# Reading the interface of a minibinder against ScpB

The starting design is a 65-residue minibinder with three helices resting against its target, the SMC-Scp complex subunit ScpB from Atribacterota.

Target sequence: MLQNLLEGLLFSSPHPVSLGEMERVTGRNEEEILHALQELKQSYEAREGALAIRRVGKKWQMIVRPQYGALLRERLRRSFSRTLSRSALETLAIVSLYQPVTKVDIDLRRGVDSTQALRTLLRTGLVTVCGRSSAPGRPFLYRVTEKFFQTFGLEGEEELEKLKRLLGEKGYGTAQQIPGPGRSGLAEKM

Starting design: MKEKDLTPREKEILKEFRKNEKEYAKTAKKVLSPEDYKEFYKEWFGPKQKELELLEVRNYDRLRQ

Modelled complex:
């Protein structure tokens, strides 16, 4: 339980995460968190897979192991996960968790205008329109596409639940309709 | 800017965007009335948005590198 929450937090965070942030998100004390992080790190080492947990100073981070990072970037050069701005990735995460969602709802959750981000997601095929809201003005509703799941390798409802818990918000039933997780690597600028 | 000013890589990206737009249109037309689709298309892909398409391709190419 605690391990899975920390795993999801590290997965979705663009920066190394401090123990203080982990305490705030989980409500657990430092001793419990350190124990869970050590077990999590060891489990990733035992898997001999593509991902690892590393400590960066007093902070912690999930990374793609270096031997796989370059290969994956090359093979996914048409993938939009490497090339999406932080704004687009944030917008995509919100759509994936709260779909069907209006642009107004996205903007409220982000605290900034998401017009350019949403246009990029539409042009790349990661998000599409799925109807109109009944709210005043009948704004359009958006959802993620099959290309989103293919691009991010998301397969299971449990991984969707991890994303939902990391954002600390509940979707109105629609977030559970989205399969599965992918990598949390942010697109690099340039 | 004109389409002829794009590099070969940028032209590939433009092709991808337009392919995605075609798939998108199929999906959107299934869930929107013809009038709603027209409004949606104008908002995101209409004439003023076409002026932005080539700049968006170039910006996307820069982020991919």
């Amino acid at each position: 339980m605690l391990q899975n929450l920390l795993e999801g937090l590290l997965f979705s965070s663009p920066h190394p995460v401090s123990l203080g942030e982990m305490e705030r998100v989980t409500g657990r004390n430092e001793e419990e968190i350190l124990h869970a992080l050590q077990e999590l790190k060891q489990s990733y080492e035992a898997r001999e897979g593509a991902l690892a947990i590393r400590r960066v100073g007093k902070k912690w981070q999930m990374i793609v192991r270096p031997q796989y990072g370059a290969l994956l970037r090359e093979r996914l050069r048409r993938s939009f996960s490497r090339t999406l701005s932080r704004s687009a990735l944030e917008t995509l995460a919100i759509v994936s968790l709260y779909q069907p969602v209006t642009k107004v709802d996205i903007d409220l959750r982000r605290g900034v205008d998401s017009t350019q981000a949403l246009r990029t997601l539409l042009r790349t095929g990661l998000v599409t329109v799925c109807g109109r809201s009944s709210a005043p003005g009948r704004p359009f509703l958006y959802r993620v596409t099959e290309k989103f799941f293919q691009t991010f390798g998301l397969e299971g409802e449990e991984e969707l639940e991890k994303l939902k818990r990391l954002l600390g918000e509940k979707g109105y039933g629609t977030a559970q309709q989205i399969p599965g997780p992918g990598r949390s690597g942010l697109a690099e600028k340039m | 800017m004109k389409e002829k000013d794009l590099t070969p890589r940028e032209k590939e990206i433009l092709k991808e965007f337009r392919k995605n737009e075609k798939e998108y249109a199929k999906t959107a037309k299934k869930v929107l009335s013809p009038e709603d689709y027209k409004e949606f298309y104008k908002e995101w892909f209409g004439p003023k948005q076409k002026e932005l398409e080539l700049l968006e391709v170039r910006n996307y190419d820069r982020l991919r590198q």

Binder helix 1 lies along target residues 122 to 130. Helix 2 covers the target's nonpolar V129 and F140 and reaches its R132 and R138, while helix 3 faces its R119, R123 and T83. Every target residue named here is numbered 80 or higher, and lower numbers belong to the binder.

All structures and mutation effects are inferred from computational predictions, not measured. Each variant is built from and compared with the current lead, initially the starting design.

## Variant 1

What follows from E to F at position 39 and L to M at position 63?

Prediction: Binding is greatly reduced. In the lead, E39 forms a salt bridge with target R132 and rests on F140, while L63 touches target T83. Phenylalanine cannot keep the charge pair, a plausible cost, but the variant cannot be placed reliably enough to read new contacts.

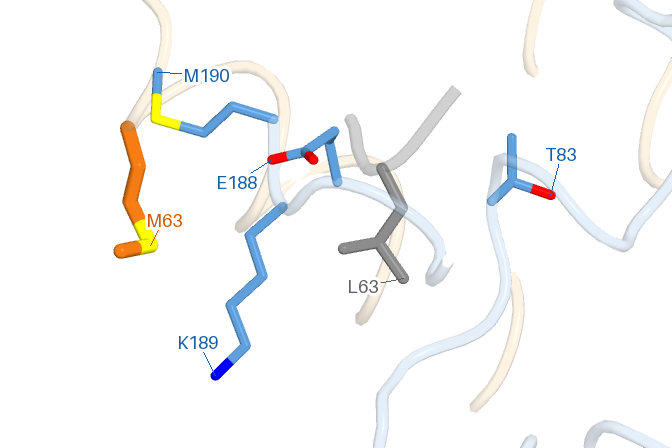
L to M at position 63, overlaid on the lead's pose near target T83, with the old side chain gray, the new one orange and target residues blue. Each close-up shows one of several predicted models, with close polar atoms joined by dashes; the text follows the consensus of the predictions, so the two can differ.

## Variant 2

How does the binder respond to F to V at position 17 and E to S at position 39?

Prediction: It is a poorer predicted binder, with an uncertain placement. F17 in helix 1 lies against target R123 and T124. Valine offers less surface there, and serine has no charge for R132, so either could contribute.

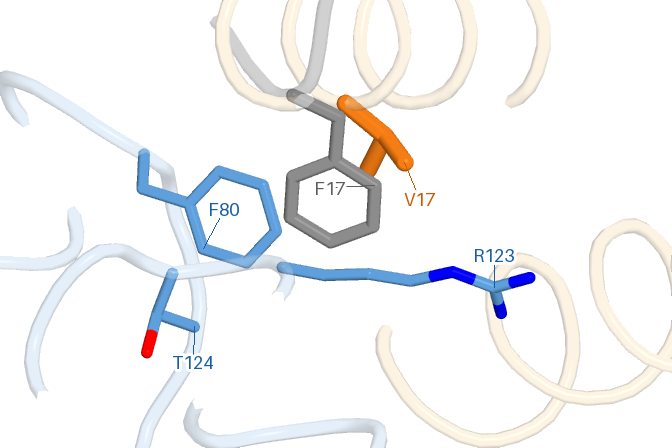
F to V at position 17, beside target F80, R123 and T124.

## Variant 3

What about D to E at position 36, E to K at position 53 and Y to R at position 60?

Prediction: Binding drops sharply. D36 pairs with target R132 and R138, E53 touches R123, and Y60 lies on T83 and T124. The mutations lengthen an acid, remove a ring and add positive charge toward a basic surface. No dependable structure shows which matters.

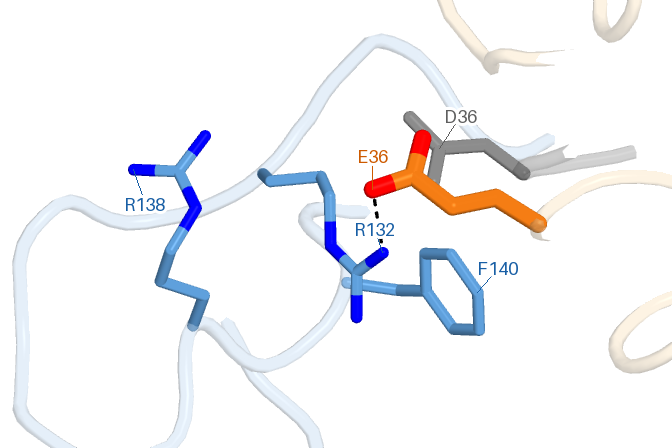
D to E at position 36, with target R132, R138 and F140.

## Variant 4

What happens with D to Y at position 36 and R to E at position 64?

Prediction: The pair is expected to be very harmful. Tyrosine cannot replace the salt bridges of D36 to two target arginines, and position 64, which touches target T83, reverses its charge. The new contacts are unresolved.

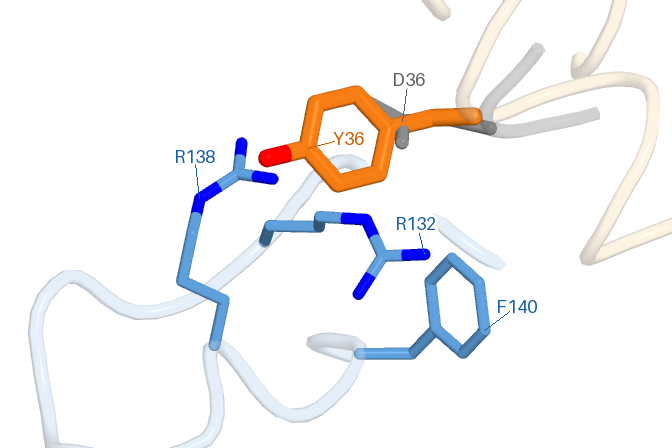
D to Y at position 36, overlaid on the lead's pose near target R132, R138 and F140.

## Variant 5

How do D to E at position 36 and E to V at position 39 fare?

Prediction: Binding is reduced, and no clear arrangement emerges. Both original helix 2 acids pair with target R132. Lengthening one and removing the other may disturb their shared hold.

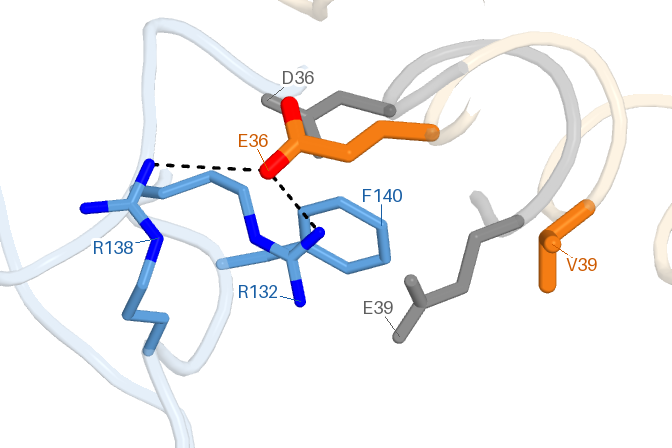
D to E at position 36 and E to V at position 39, with target R132, R138 and F140.

## Variant 6

What comes of N to Y at position 20 and D to L at position 36?

Prediction: This is a much poorer predicted binder. N20 hydrogen-bonds to the target backbone at R123 and T124, where a bulky ring may not fit, and leucine cannot form the salt bridges of D36. Without a trustworthy pose, both explanations remain inferences.

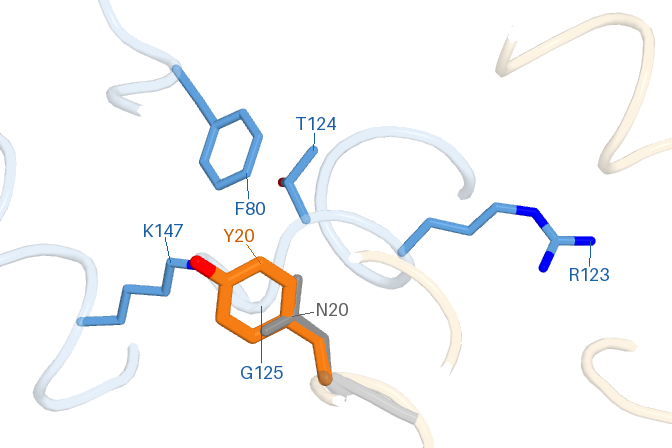
N to Y at position 20, overlaid on the lead's pose near target R123, T124 and G125.

## Variant 7

What is the effect of N to D at position 20 and E to M at position 56?

Prediction: Binding is reduced, leaving the geometry unclear. Aspartate matches N20 in size but lacks its hydrogen-bond donor, which the target backbone may need. Methionine removes the charge that pairs E56 with target R119 and R123.

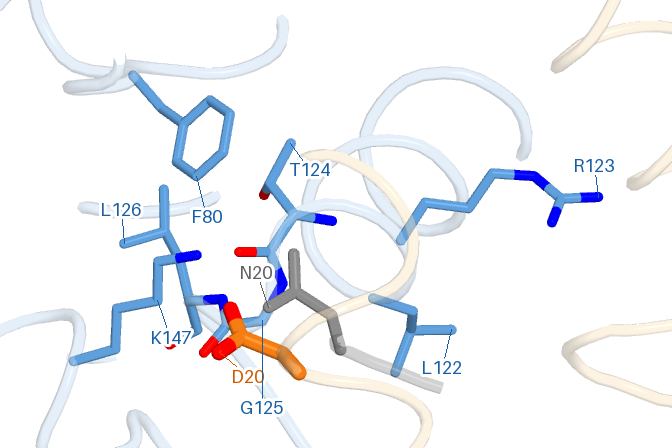
N to D at position 20, overlaid on the lead's pose near target R123, T124 and G125.

## Variant 8

What does E to W at both positions 53 and 56 do?

Prediction: Binding falls steeply. E53 touches target R123, and E56 bridges R119 and R123. The tryptophans cannot be located with confidence, but lost charge and added bulk are both plausible causes.

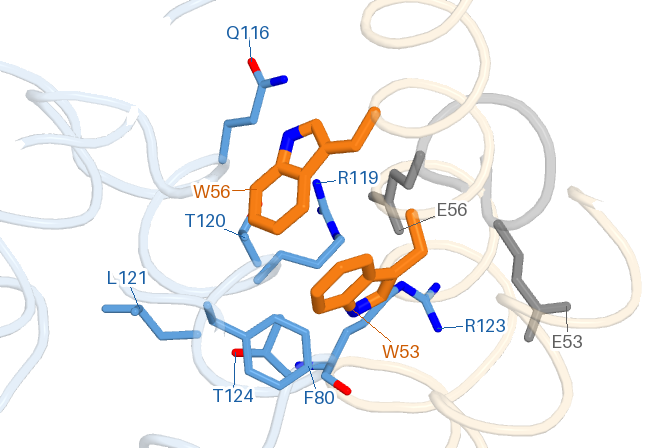
E to W at positions 53 and 56, overlaid on the lead's pose near target R119 and R123.

## Variant 9

How does N to I at position 20 combine with E to R at position 39?

Prediction: Together they are expected to be very harmful, and the binder's position is uncertain. The isoleucine side chain cannot hydrogen-bond to the target backbone as N20 does. Arginine at position 39 might repel target R132, formerly a salt-bridge partner.

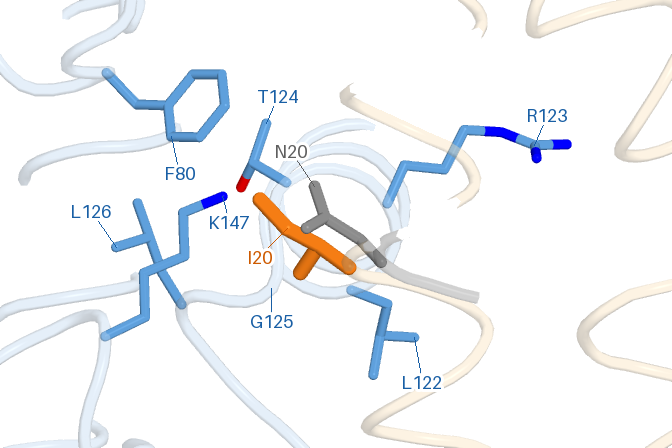
N to I at position 20, overlaid on the lead's pose near target R123, T124 and G125.

## Variant 10

What results from F to S at position 17, Q to W at position 49 and E to W at position 53?

Prediction: The result is a poorer predicted binder. All three original residues contact target R123, and Q49 also hydrogen-bonds to R119. Removing one ring and adding two may upset the fit around R123, though no reliable model confirms this.

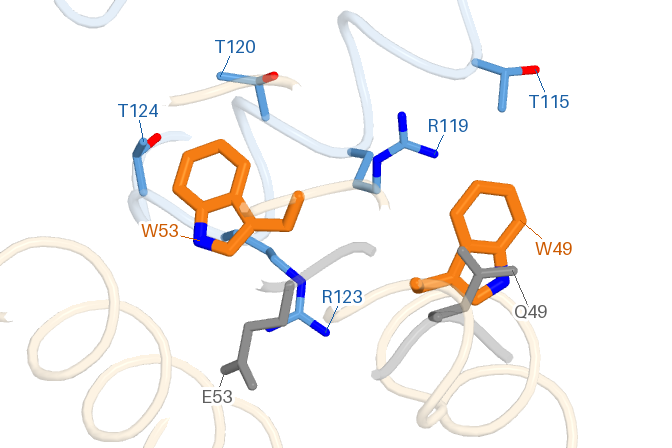
Q to W at position 49 and E to W at position 53, near target R119 and R123.

## Variant 11

What happens with D to W at position 36 and E to D at position 56?

Prediction: Binding is greatly reduced, and the new contacts are unknown. Tryptophan removes the acid facing target R132 and R138, perhaps the larger disturbance. Aspartate keeps the charge facing R119 and R123 on a shorter side chain.

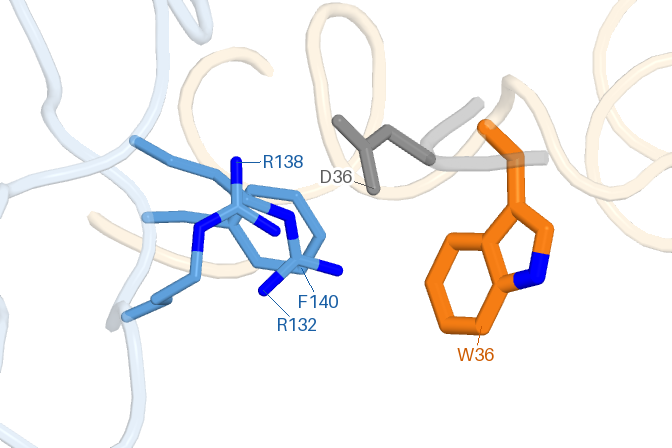
D to W at position 36, overlaid on the lead's pose near target R132, R138 and F140.

## Variant 12

What follows from Y to L at position 24, Q to D at position 49 and E to D at position 56?

Prediction: Binding is greatly improved, and all three mutations carry forward in the new lead. L24 rests on target L122 and T128, as tyrosine does in the start. D49 trades the hydrogen bonds of Q49 for a salt bridge with target R123. D56 keeps both salt bridges and also presses against R123, while binder V31 gains contact with target V129. Short acids may suit this arginine pair, but no mutation is tested alone.

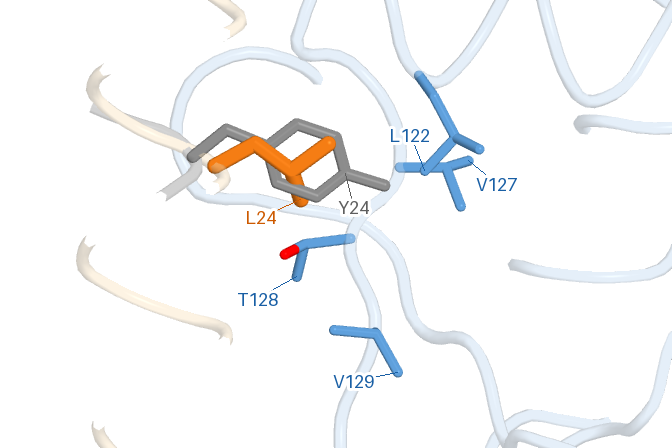
Y to L at position 24, with target L122, V127, T128 and V129.

## Variant 13

What do L to Y at position 24 and D to E at position 56 do?

Prediction: These reversals give a much poorer predicted binder than the current lead, with no settled pose. They replace the leucine on target L122 and T128 and the short acid against R123, while retaining D49. That suggests L24, D56 or both matter, and the lead keeps them.

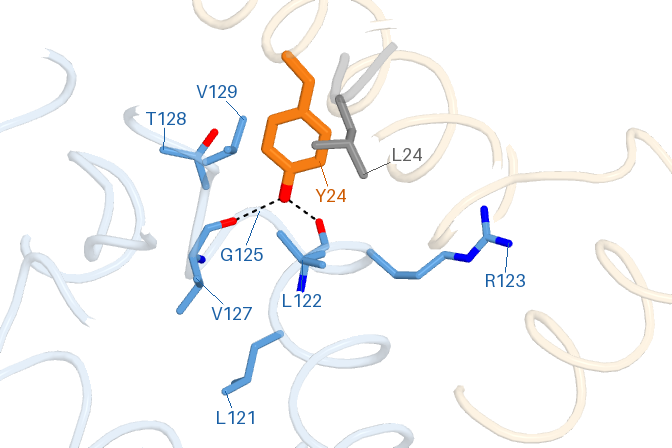
L to Y at position 24, near target L122 and T128.

## Variant 14

How do E to R at position 16, F to Y at position 40 and L to S at position 52 fare?

Prediction: The set is expected to be very harmful, so the lead stands. Position 16 has no consistent target contact in either design. Y40 keeps the packing of F40 on target V129 and F140. S52 hydrogen-bonds to target R123, which L52 only grazes. Elsewhere, binder V31 loses contact with V129, and D36 loses its salt bridge to R138. The contacts at the mutated sites do not explain the drop.

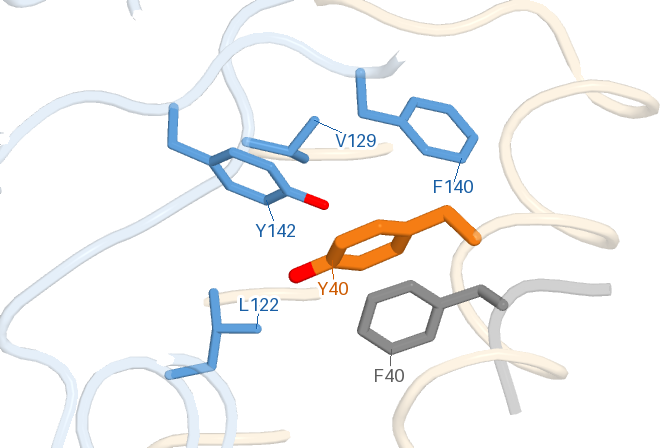
F to Y at position 40, with target L122, V129, F140 and Y142.

## Variant 15

What comes of W to V at position 44 and E to R at position 53?

Prediction: Binding is improved, and both mutations join the lead. V44 still touches target R119 and L122 but gives up T115, L118 and a hydrogen bond to Y142. Binder F40, E43 and F45 gain contacts with target L122, F140 and R119, respectively, so the smaller residue may let its neighbors settle closer. R53 stays against target R123 despite their like charges, and its own effect is unknown. The V31 and D36 contacts lost in variant 14 disappear here too, so they seem dispensable.

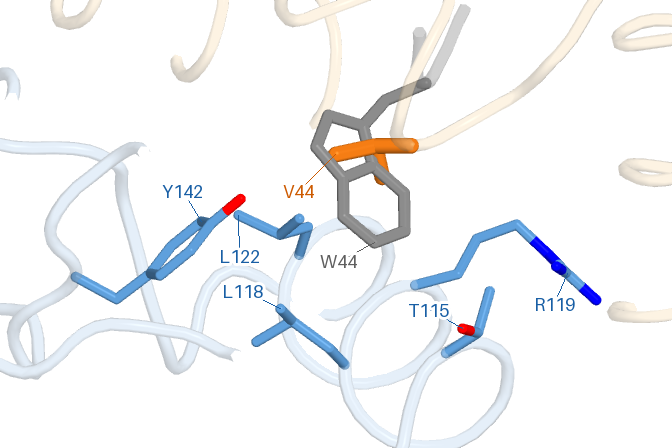
W to V at position 44, with target T115, L118, R119, L122 and Y142.

## The resulting design

Variant 15 is the best overall and a far better predicted binder than the start. It carries L24, V44, D49, R53 and D56.

Final sequence: MKEKDLTPREKEILKEFRKNEKELAKTAKKVLSPEDYKEFYKEVFGPKDKELRLLDVRNYDRLRQ

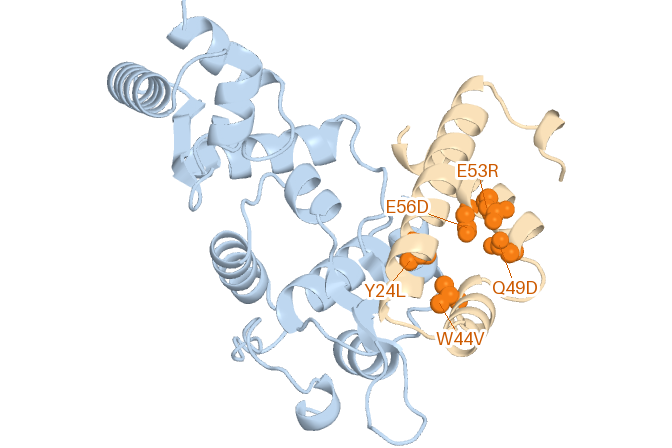
The final complex, with the target pale blue, the binder pale orange and side chains that differ from the start as orange spheres.

## What this target wants

The predictions favor acids facing the target's arginines: binder D36 and E39 at R132, D49 at R123, and D56 at R119 and R123. They also favor nonpolar packing, with binder F17 on target R123 and T124, and with L24, F40 and V44 around target L122. A small amide at binder position 20 supplies hydrogen bonds to the target backbone.

The predictions argue against removing the acids at positions 36, 39 and 56, replacing F17 or N20, or crowding helix 3 with tryptophans. Because every variant combines mutations, these preferences are better supported as sets than as rules for single positions.